# Designing a minibinder against MqsA

Target, the antitoxin MqsA from Escherichia coli: MKCPVCHQGEMVSGIKDIPYTFRGRKTVLKGIHGLYCVHCEESIMNKEESDAFMAQVKAFRASVNAETVAPEFIVKVRKKLSLTQKEASEIFGGGVNAFSRYEKGNAQPHPSTIKLLRVLDKHPELLNEIR

Starting binder: DLLDEVLAEVRRSDEFRRLSPKQQALAVRLAELANRMKGSLSLEQADIRLERIVLMFFNEDDPASSVTKEEFYRFSRFIVREMFRRYAERLARQ

A model of the two together, with the target as the first chain:
Amino acid sequence: MKCPVCHQGEMVSGIKDIPYTFRGRKTVLKGIHGLYCVHCEESIMNKEESDAFMAQVKAFRASVNAETVAPEFIVKVRKKLSLTQKEASEIFGGGVNAFSRYEKGNAQPHPSTIKLLRVLDKHPELLNEIR
Amino acid sequence: DLLDEVLAEVRRSDEFRRLSPKQQALAVRLAELANRMKGSLSLEQADIRLERIVLMFFNEDDPASSVTKEEFYRFSRFIVREMFRRYAERLARQ
Repeated sequence: MKCPVCHQGEMVSGIKDIPYTFRGRKTVLKGIHGLYCVHCEESIMNKEESDAFMAQVKAFRASVNAETVAPEFIVKVRKKLSLTQKEASEIFGGGVNAFSRYEKGNAQPHPSTIKLLRVLDKHPELLNEIR
Repeated sequence: DLLDEVLAEVRRSDEFRRLSPKQQALAVRLAELANRMKGSLSLEQADIRLERIVLMFFNEDDPASSVTKEEFYRFSRFIVREMFRRYAERLARQ
């Protein structure tokens, strides 16, 4: 079968390991079945193959979400709460300039702070309960 | 050409204007991909691939974003379906 995207290579049944990055964490998704183009990087998967691949992606995303947060998420929540970086550092702790470091990717908040930010992302009005 | 027509419609839409710059770039790349796939893949095959692309590459934490992953996915499906529909219409006129 000719590649339906590049129209130059043949599609060959195979198994590949695919690198994936989510929120700054890297993994290699192993054993991904599909048709792969010998000329370009395109792949074609049936529903079962695609669902299996997406299950690996979702599992990795869940493990990352349980452990860490992206700097962009921290910026998003702080702005939703209408806080400066200094105000956020005072409320949530971590020392002077903590949120500057978190938002630059130079540090991760403590796990309890991560959980609190996730709650406040959904329920910003609860900020009044933790002052 | 067909890609230009679809991109012009996409860029005029309210849905596109709500997207962050990174999300707009992804939507344009999806239109380009749909243009390459037209005539070679079914809509079902394109939808399977689209679902993976959105899951893997849509940035939920983009500070500039005002849309959800679900809203972006629906817009992305519109782009693909519009490309395929226009292509089918052109083939019918040959």

All structures and binding effects here are computed predictions that only experiments could confirm.

## Trial 1

Problem: Binder L33 touches target V5, while binder R52 contacts target M45, S50, F53 and M54. Does the L33K/R52Y variant bind more tightly than the starting design?

Solution: No, predicted binding is essentially unchanged, so the start remains the incumbent, or best design so far. K33 gains a salt bridge to target E42, perhaps offsetting the hydrogen bond to target S50 lost with R52.

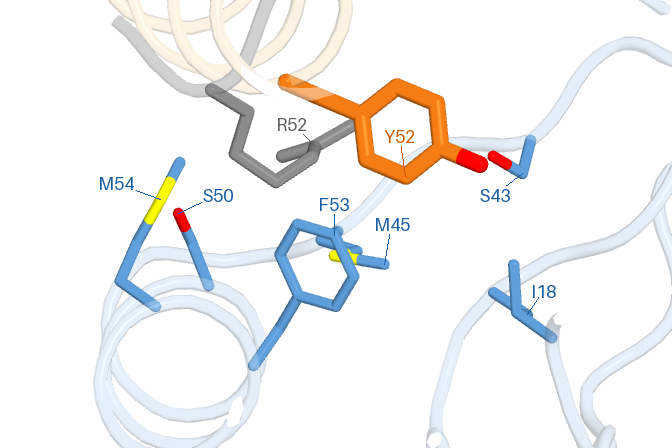
R52Y near target M45 and F53, with the old side chain gray, the new orange and target residues blue. Here and below, any dashes link polar atoms that lie close in one sampled model; the text counts only contacts that most of the models share.

## Trial 2

Problem: Binder I48 rests against target K47, and R49 forms a salt bridge with target E42. What happens to binding with I48L and R49M?

Solution: Predicted binding increases, and both mutations are kept. L48 still meets target K47, while M49 only grazes target S43 and I44. These contacts do not explain the gain.

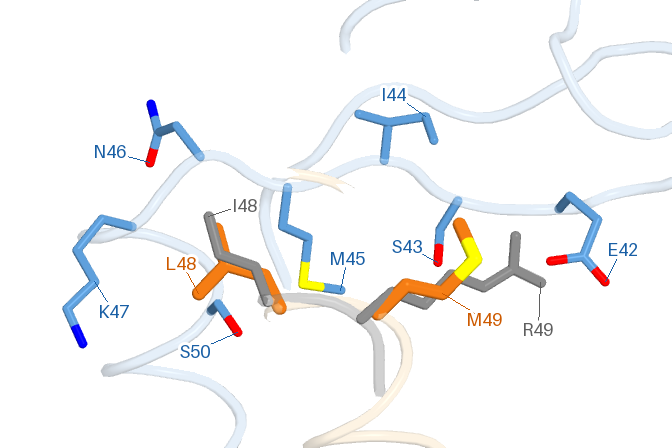
I48L and R49M near target E42, I44 and K47.

## Trial 3

Problem: Binder L33 touches target V5, L48 touches target K47, and L55 meets target M54, V57, K58 and R61. Is L33V/L48K/L55E a stronger binder than the incumbent?

Solution: No, it is predicted to be far weaker. E55 pairs with target R61, but V33 loses target V5, and K48 puts a positive charge beside target K47, which may be unfavorable.

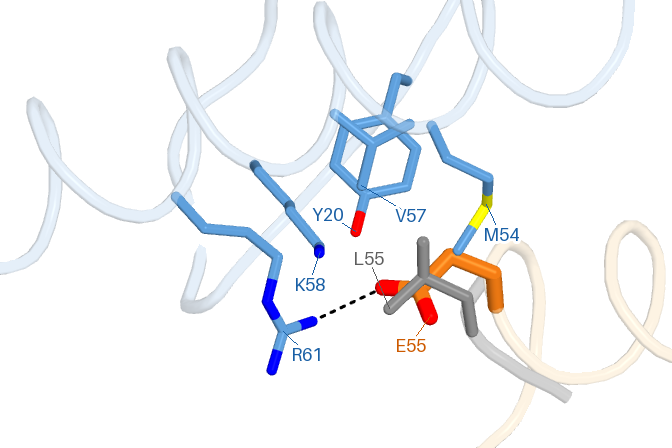
L55E near target M54, V57 and R61.

## Trial 4

Problem: Binder L41 lies against target P4, and M56 against target Y20 and F53. Would L41I/M56Y hurt the binder's grip?

Solution: Yes, modelled binding weakens greatly. I41 keeps its contact, but Y56 trades target F53 for I18 and P19, suggesting that tyrosine fits this hydrophobic patch poorly.

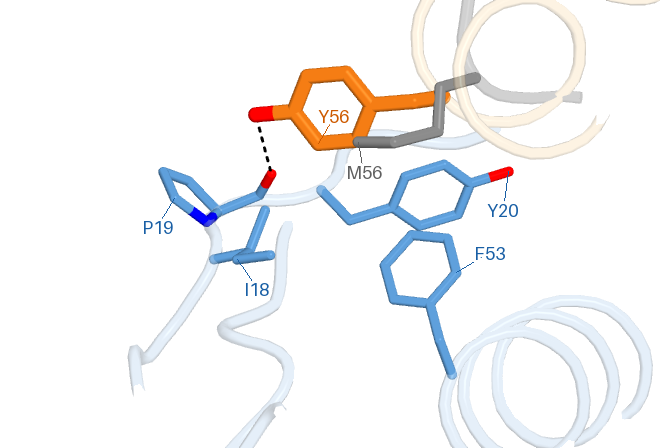
M56Y near target I18, P19, Y20 and F53.

## Trial 5

Problem: Binder I53 has no steady target contact, whereas M56 meets target Y20 and F53. Up, down or flat: how does I53N/M56L affect binding?

Solution: Probably down, in the prediction. L56 keeps both aromatic partners, so any cost may lie in contacts lost elsewhere, around target V5 and H7.

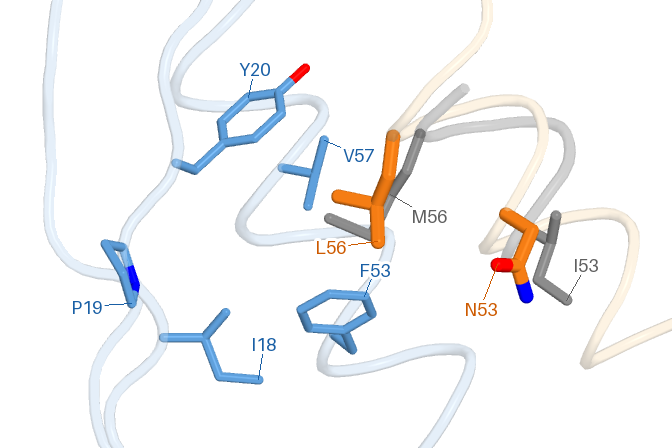
M56L and I53N, with target Y20 and F53.

## Trial 6

Problem: Binder R36 contacts target V5 and H7, L41 touches target P4, and L55 lies along the target's M54–R61 stretch. How would affinity compare after R36M, L41F and L55F?

Solution: Predicted affinity is lower. Both phenylalanines find packing partners, but the hydrogen bonds to target H7 and S50 disappear, possibly outweighing that packing.

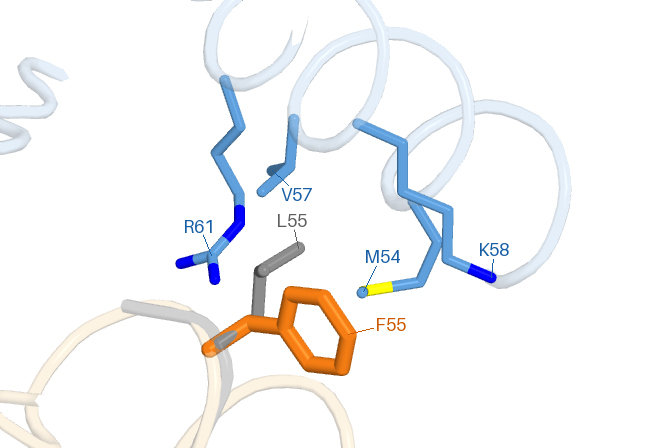
L55F near target M54 and R61, with the old binder overlaid on the new pose.

## Trial 7

Problem: Binder M37 touches target V5, I53 has no steady partner, and L55 meets the target's M54–R61 stretch. Does M37A/I53N/L55A bind more tightly?

Solution: Yes, predicted binding is tighter, making this the incumbent. A55 keeps target M54 and gains a backbone hydrogen bond to target Y20, while binder R52 bonds to the backbone of target S43. Smaller side chains may let the binder settle differently, though no single mutation can be credited.

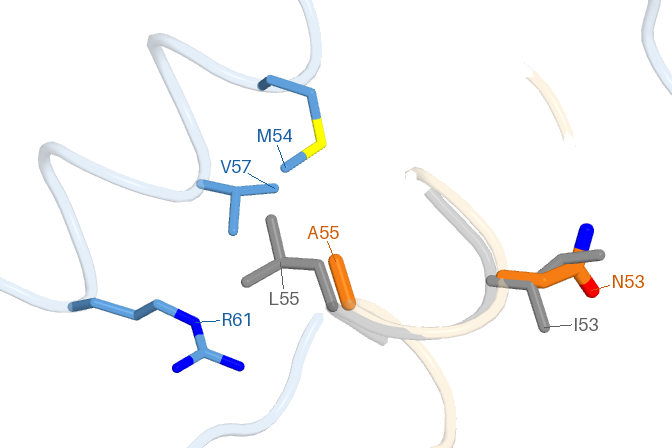
L55A and I53N, with target M54, V57 and R61 and the old binder overlaid on the new pose.

## Trial 8

Problem: Binder L41 touches target P4 and I44, L48 touches target K47 and S50, and P63 touches target G94 and G95. What happens with L41T, L48T and P63E?

Solution: Computed binding drops sharply. T48 and E63 gain hydrogen bonds to the target backbone, but the threonines lose target I44 and K47. Larger nonpolar side chains may suit these sites better.

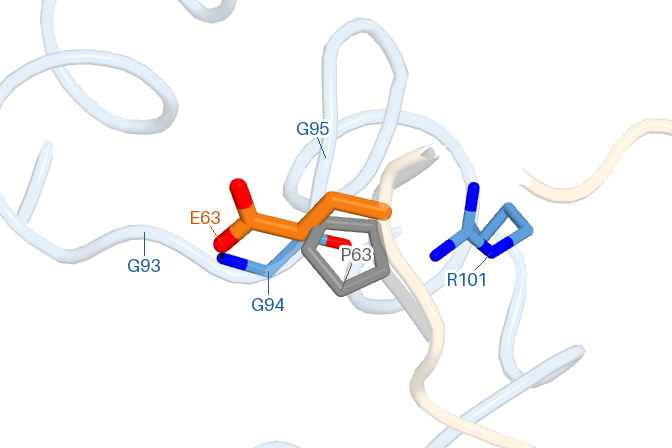
P63E near target G94 and G95.

## Trial 9

Problem: Binder A37 grazes target P4 and V5, A55 contacts target Y20 and M54, and E60 pairs with target R61. Is A37M/A55P/E60P a stronger binder?

Solution: No, it is predicted to be far weaker and cannot be placed reliably on the target. Proline lacks a backbone NH and may disrupt the helix at 55, while E60P removes a salt-bridging charge.

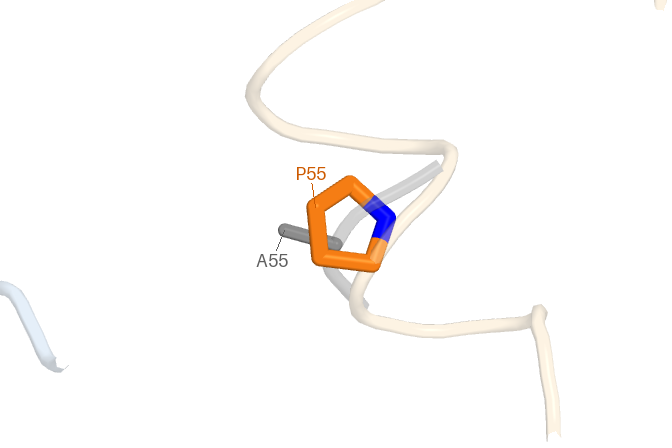
A55P, with the old binder overlaid on the new pose.

## Trial 10

Problem: Binder E51 touches target M54, P63 touches target G94 and G95, and K69 sits near the like-charged target R61. Would E51N/P63T/K69D hurt the grip?

Solution: Yes, predicted binding weakens greatly. The binder shifts, bringing T63 to target E72. D69 pairs with target R61 while binder E60 loses it, so the new salt bridge may merely replace the old.

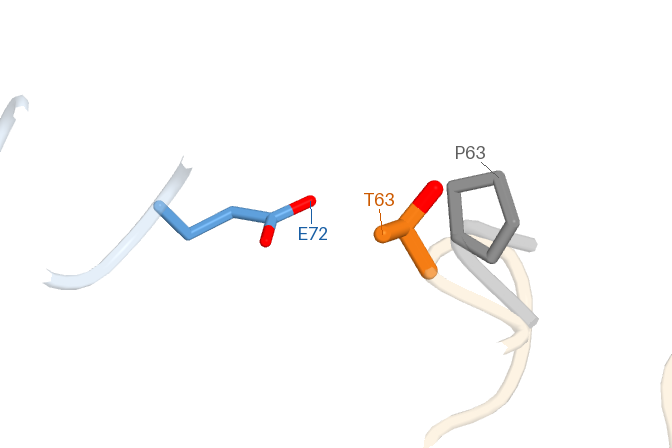
P63T near target E72, with the old binder overlaid on the new pose.

## Trial 11

Problem: Binder A37 grazes target P4 and V5, L48 meets target K47 and S50, and A55 contacts target Y20 and M54. Does A37M/L48I/A55L send binding up, down or nowhere?

Solution: Far down, by prediction. L55 regains its broad packing, but the binder loses contacts with target P4, H7 and S43. Local gains may come at the expense of overall fit.

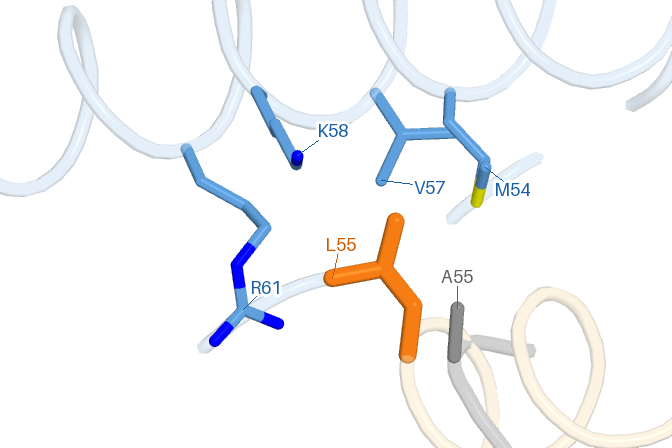
A55L near target M54, V57, K58 and R61.

## Trial 12

Problem: Binder R52 contacts target S43, M45, S50 and F53, and M56 touches target Y20 and F53. Imagine changing only R52Y and M56L: how would affinity compare?

Solution: Predicted affinity is comparable, and the incumbent stays. Both new side chains reach target I18, so hydrophobic packing may compensate for arginine's lost hydrogen bonds.

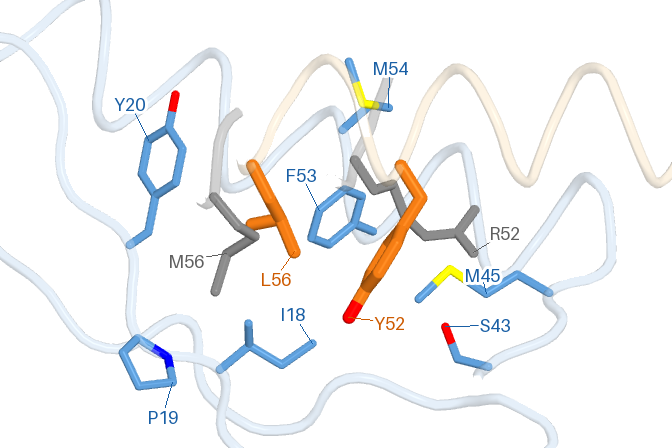
R52Y and M56L near target I18, Y20, M45 and F53.

## Trial 13

Problem: Binder E15 has no steady partner, A37 grazes target P4 and V5, and A55 contacts target Y20 and M54. Does E15V/A37M/A55E bind more tightly?

Solution: No, predicted binding is slightly weaker. E55 keeps alanine's contacts and adds a salt bridge to target R61, leaving the decline unexplained.

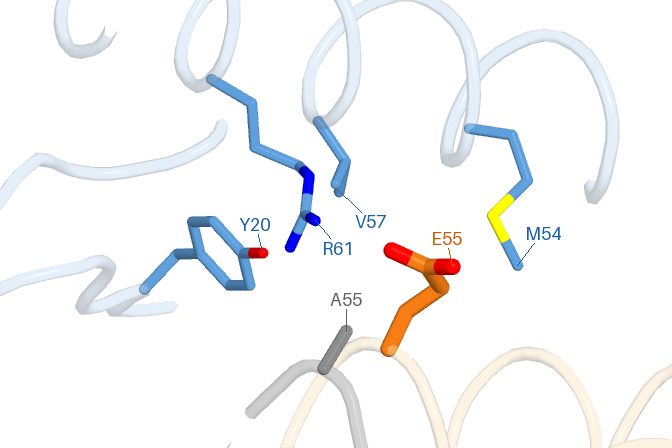
A55E near target Y20, M54 and R61.

## Trial 14

Problem: Binder E51 touches target M54, R52 contacts target S43, M45, S50 and F53, and S66 has no steady partner. What happens with E51R, R52Y and S66D?

Solution: Predicted binding increases slightly, and all three are kept. R51 hydrogen-bonds to target S50 and pairs with target D51, while Y52 lies against target M45 and F53. The charge reversal plausibly suits the nearby aspartate, but its effect is not isolated.

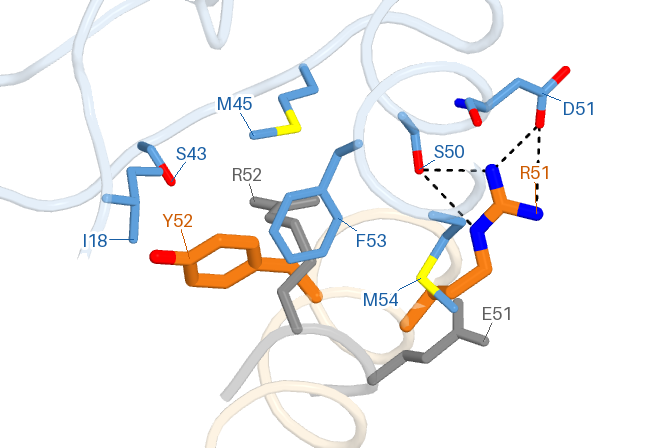
R52Y and E51R near target M45, S50, D51 and F53.

## Trial 15

Problem: Binder R51 contacts target S50, D51 and M54, M56 touches target I18, Y20 and F53, and P63 grazes target R101. Is R51T/M56Y/P63W a stronger binder?

Solution: No, it is modelled as far weaker, with no reliable placement. Losing the salt bridge to target D51 and adding bulky rings could both contribute.

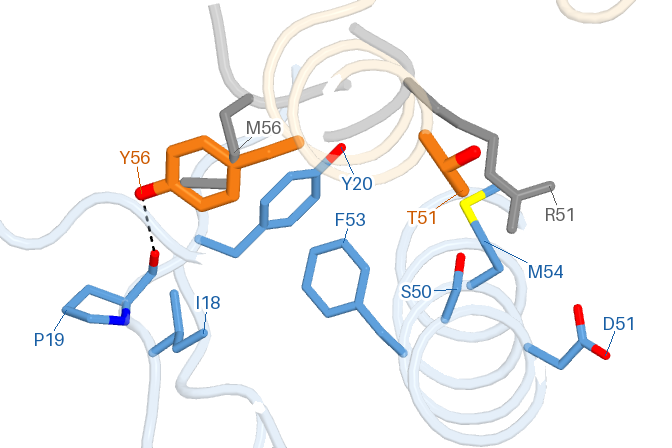
M56Y and R51T, with target Y20, D51 and F53.

## Trial 16

Problem: Binder L33 touches target V5, and L48 touches target N46 and K47. Would L33E/L48I hurt the grip?

Solution: No, binding is expected to hold steady, and the incumbent stays. I48 adds packing against target M45 and S50, perhaps balancing repulsion between E33 and target E42.

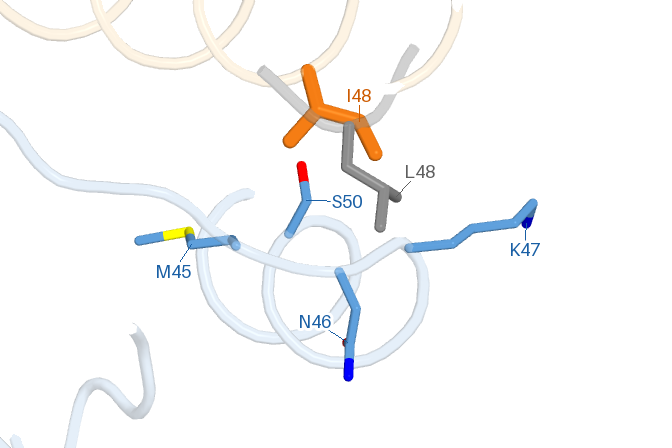
L48I near target M45, N46, K47 and S50.

## Trial 17

Problem: Binder A55 touches target F53 and M54, and K69 lies near target R61. Up, down or flat: how does A55M/K69Q affect binding?

Solution: Flat, by prediction, so neither is kept. M55 extends to target V57 and R61, and Q69 replaces a like-charge encounter with a hydrogen bond to target R61. The contacts do not explain why nothing is gained.

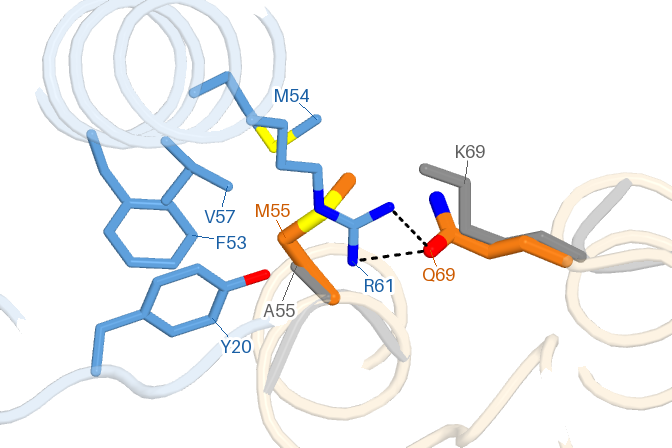
A55M and K69Q near target M54, V57 and R61.

## Trial 18

Problem: Binder A37 grazes target P4, Y52 touches target M45 and F53, and K69 sits near target R61. How would affinity compare after A37M, Y52R and K69Y?

Solution: Predicted affinity is lower. R52 gains polar contacts with target E42 and S43, but binder A55 loses target F53 and M56 loses target I18. That packing may matter more.

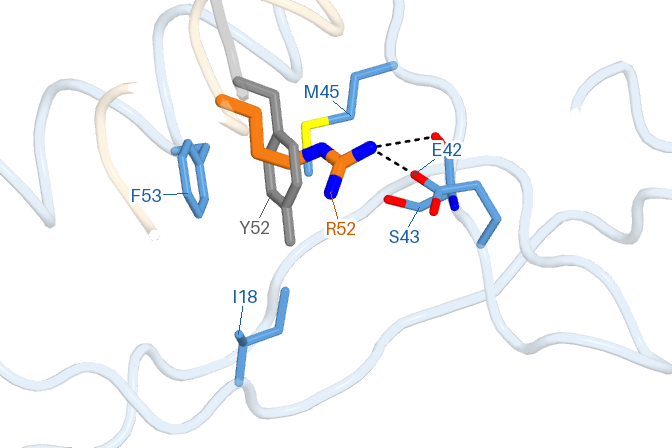
Y52R near target E42, S43, M45 and F53.

## Trial 19

Problem: Binder M49 only brushes target V5, S43 and I44, and S65 has no steady partner. Does M49A/S65G bind more tightly?

Solution: No, predicted binding is essentially unchanged, and the incumbent stays. Neither new residue steadily contacts the target, suggesting that methionine at 49 contributes little.

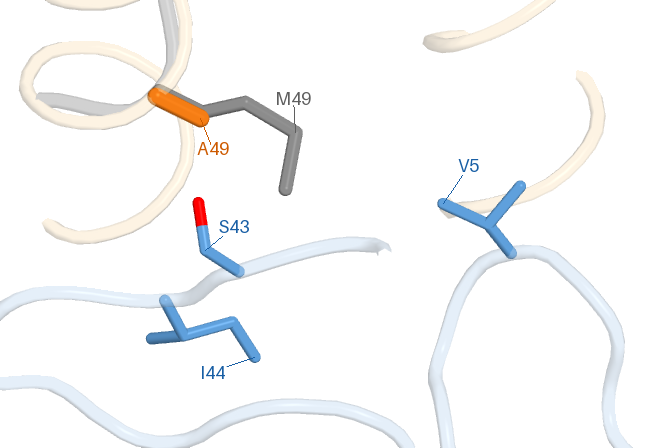
M49A, with target V5, S43 and I44.

## What MqsA wants from a binder

The best design comes from trial 14 and is predicted to bind far better than the start. It carries M37A, I48L, R49M, E51R, R52Y, I53N, L55A and S66D.

Final binder: DLLDEVLAEVRRSDEFRRLSPKQQALAVRLAELANRAKGSLSLEQADLMLRYNVAMFFNEDDPASDVTKEEFYRFSRFIVREMFRRYAERLARQ

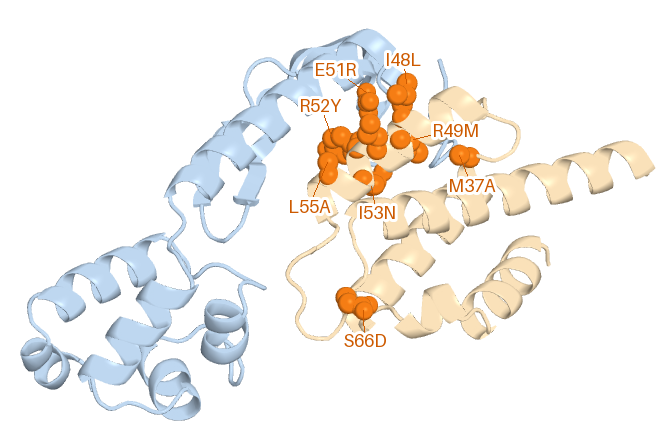
The final complex, with the target pale blue, the binder pale orange and mutated side chains as orange spheres.

The predictions favor a largely hydrophobic face on the binder's fourth helix: leucine at 48 against target K47, tyrosine at 52 against target M45 and F53, alanine at 55 beside target M54, and flexible methionine at 56 among target I18, Y20 and F53. Isoleucine at 48 and methionine at 55 are tolerated in some combinations.

Around that face, they favor complementary charges, with binder R51, E60 and D61 meeting target D51, R61 and R23, respectively. Binder L33, R36 and L41 hold the target's P4–H7 loop.

They disfavor variants with tyrosine at 56, proline at 55 and 60, threonine at 41 and 48, or methionine restored at 37, although each is tested only alongside other mutations. An added salt bridge is no guarantee of better predicted binding.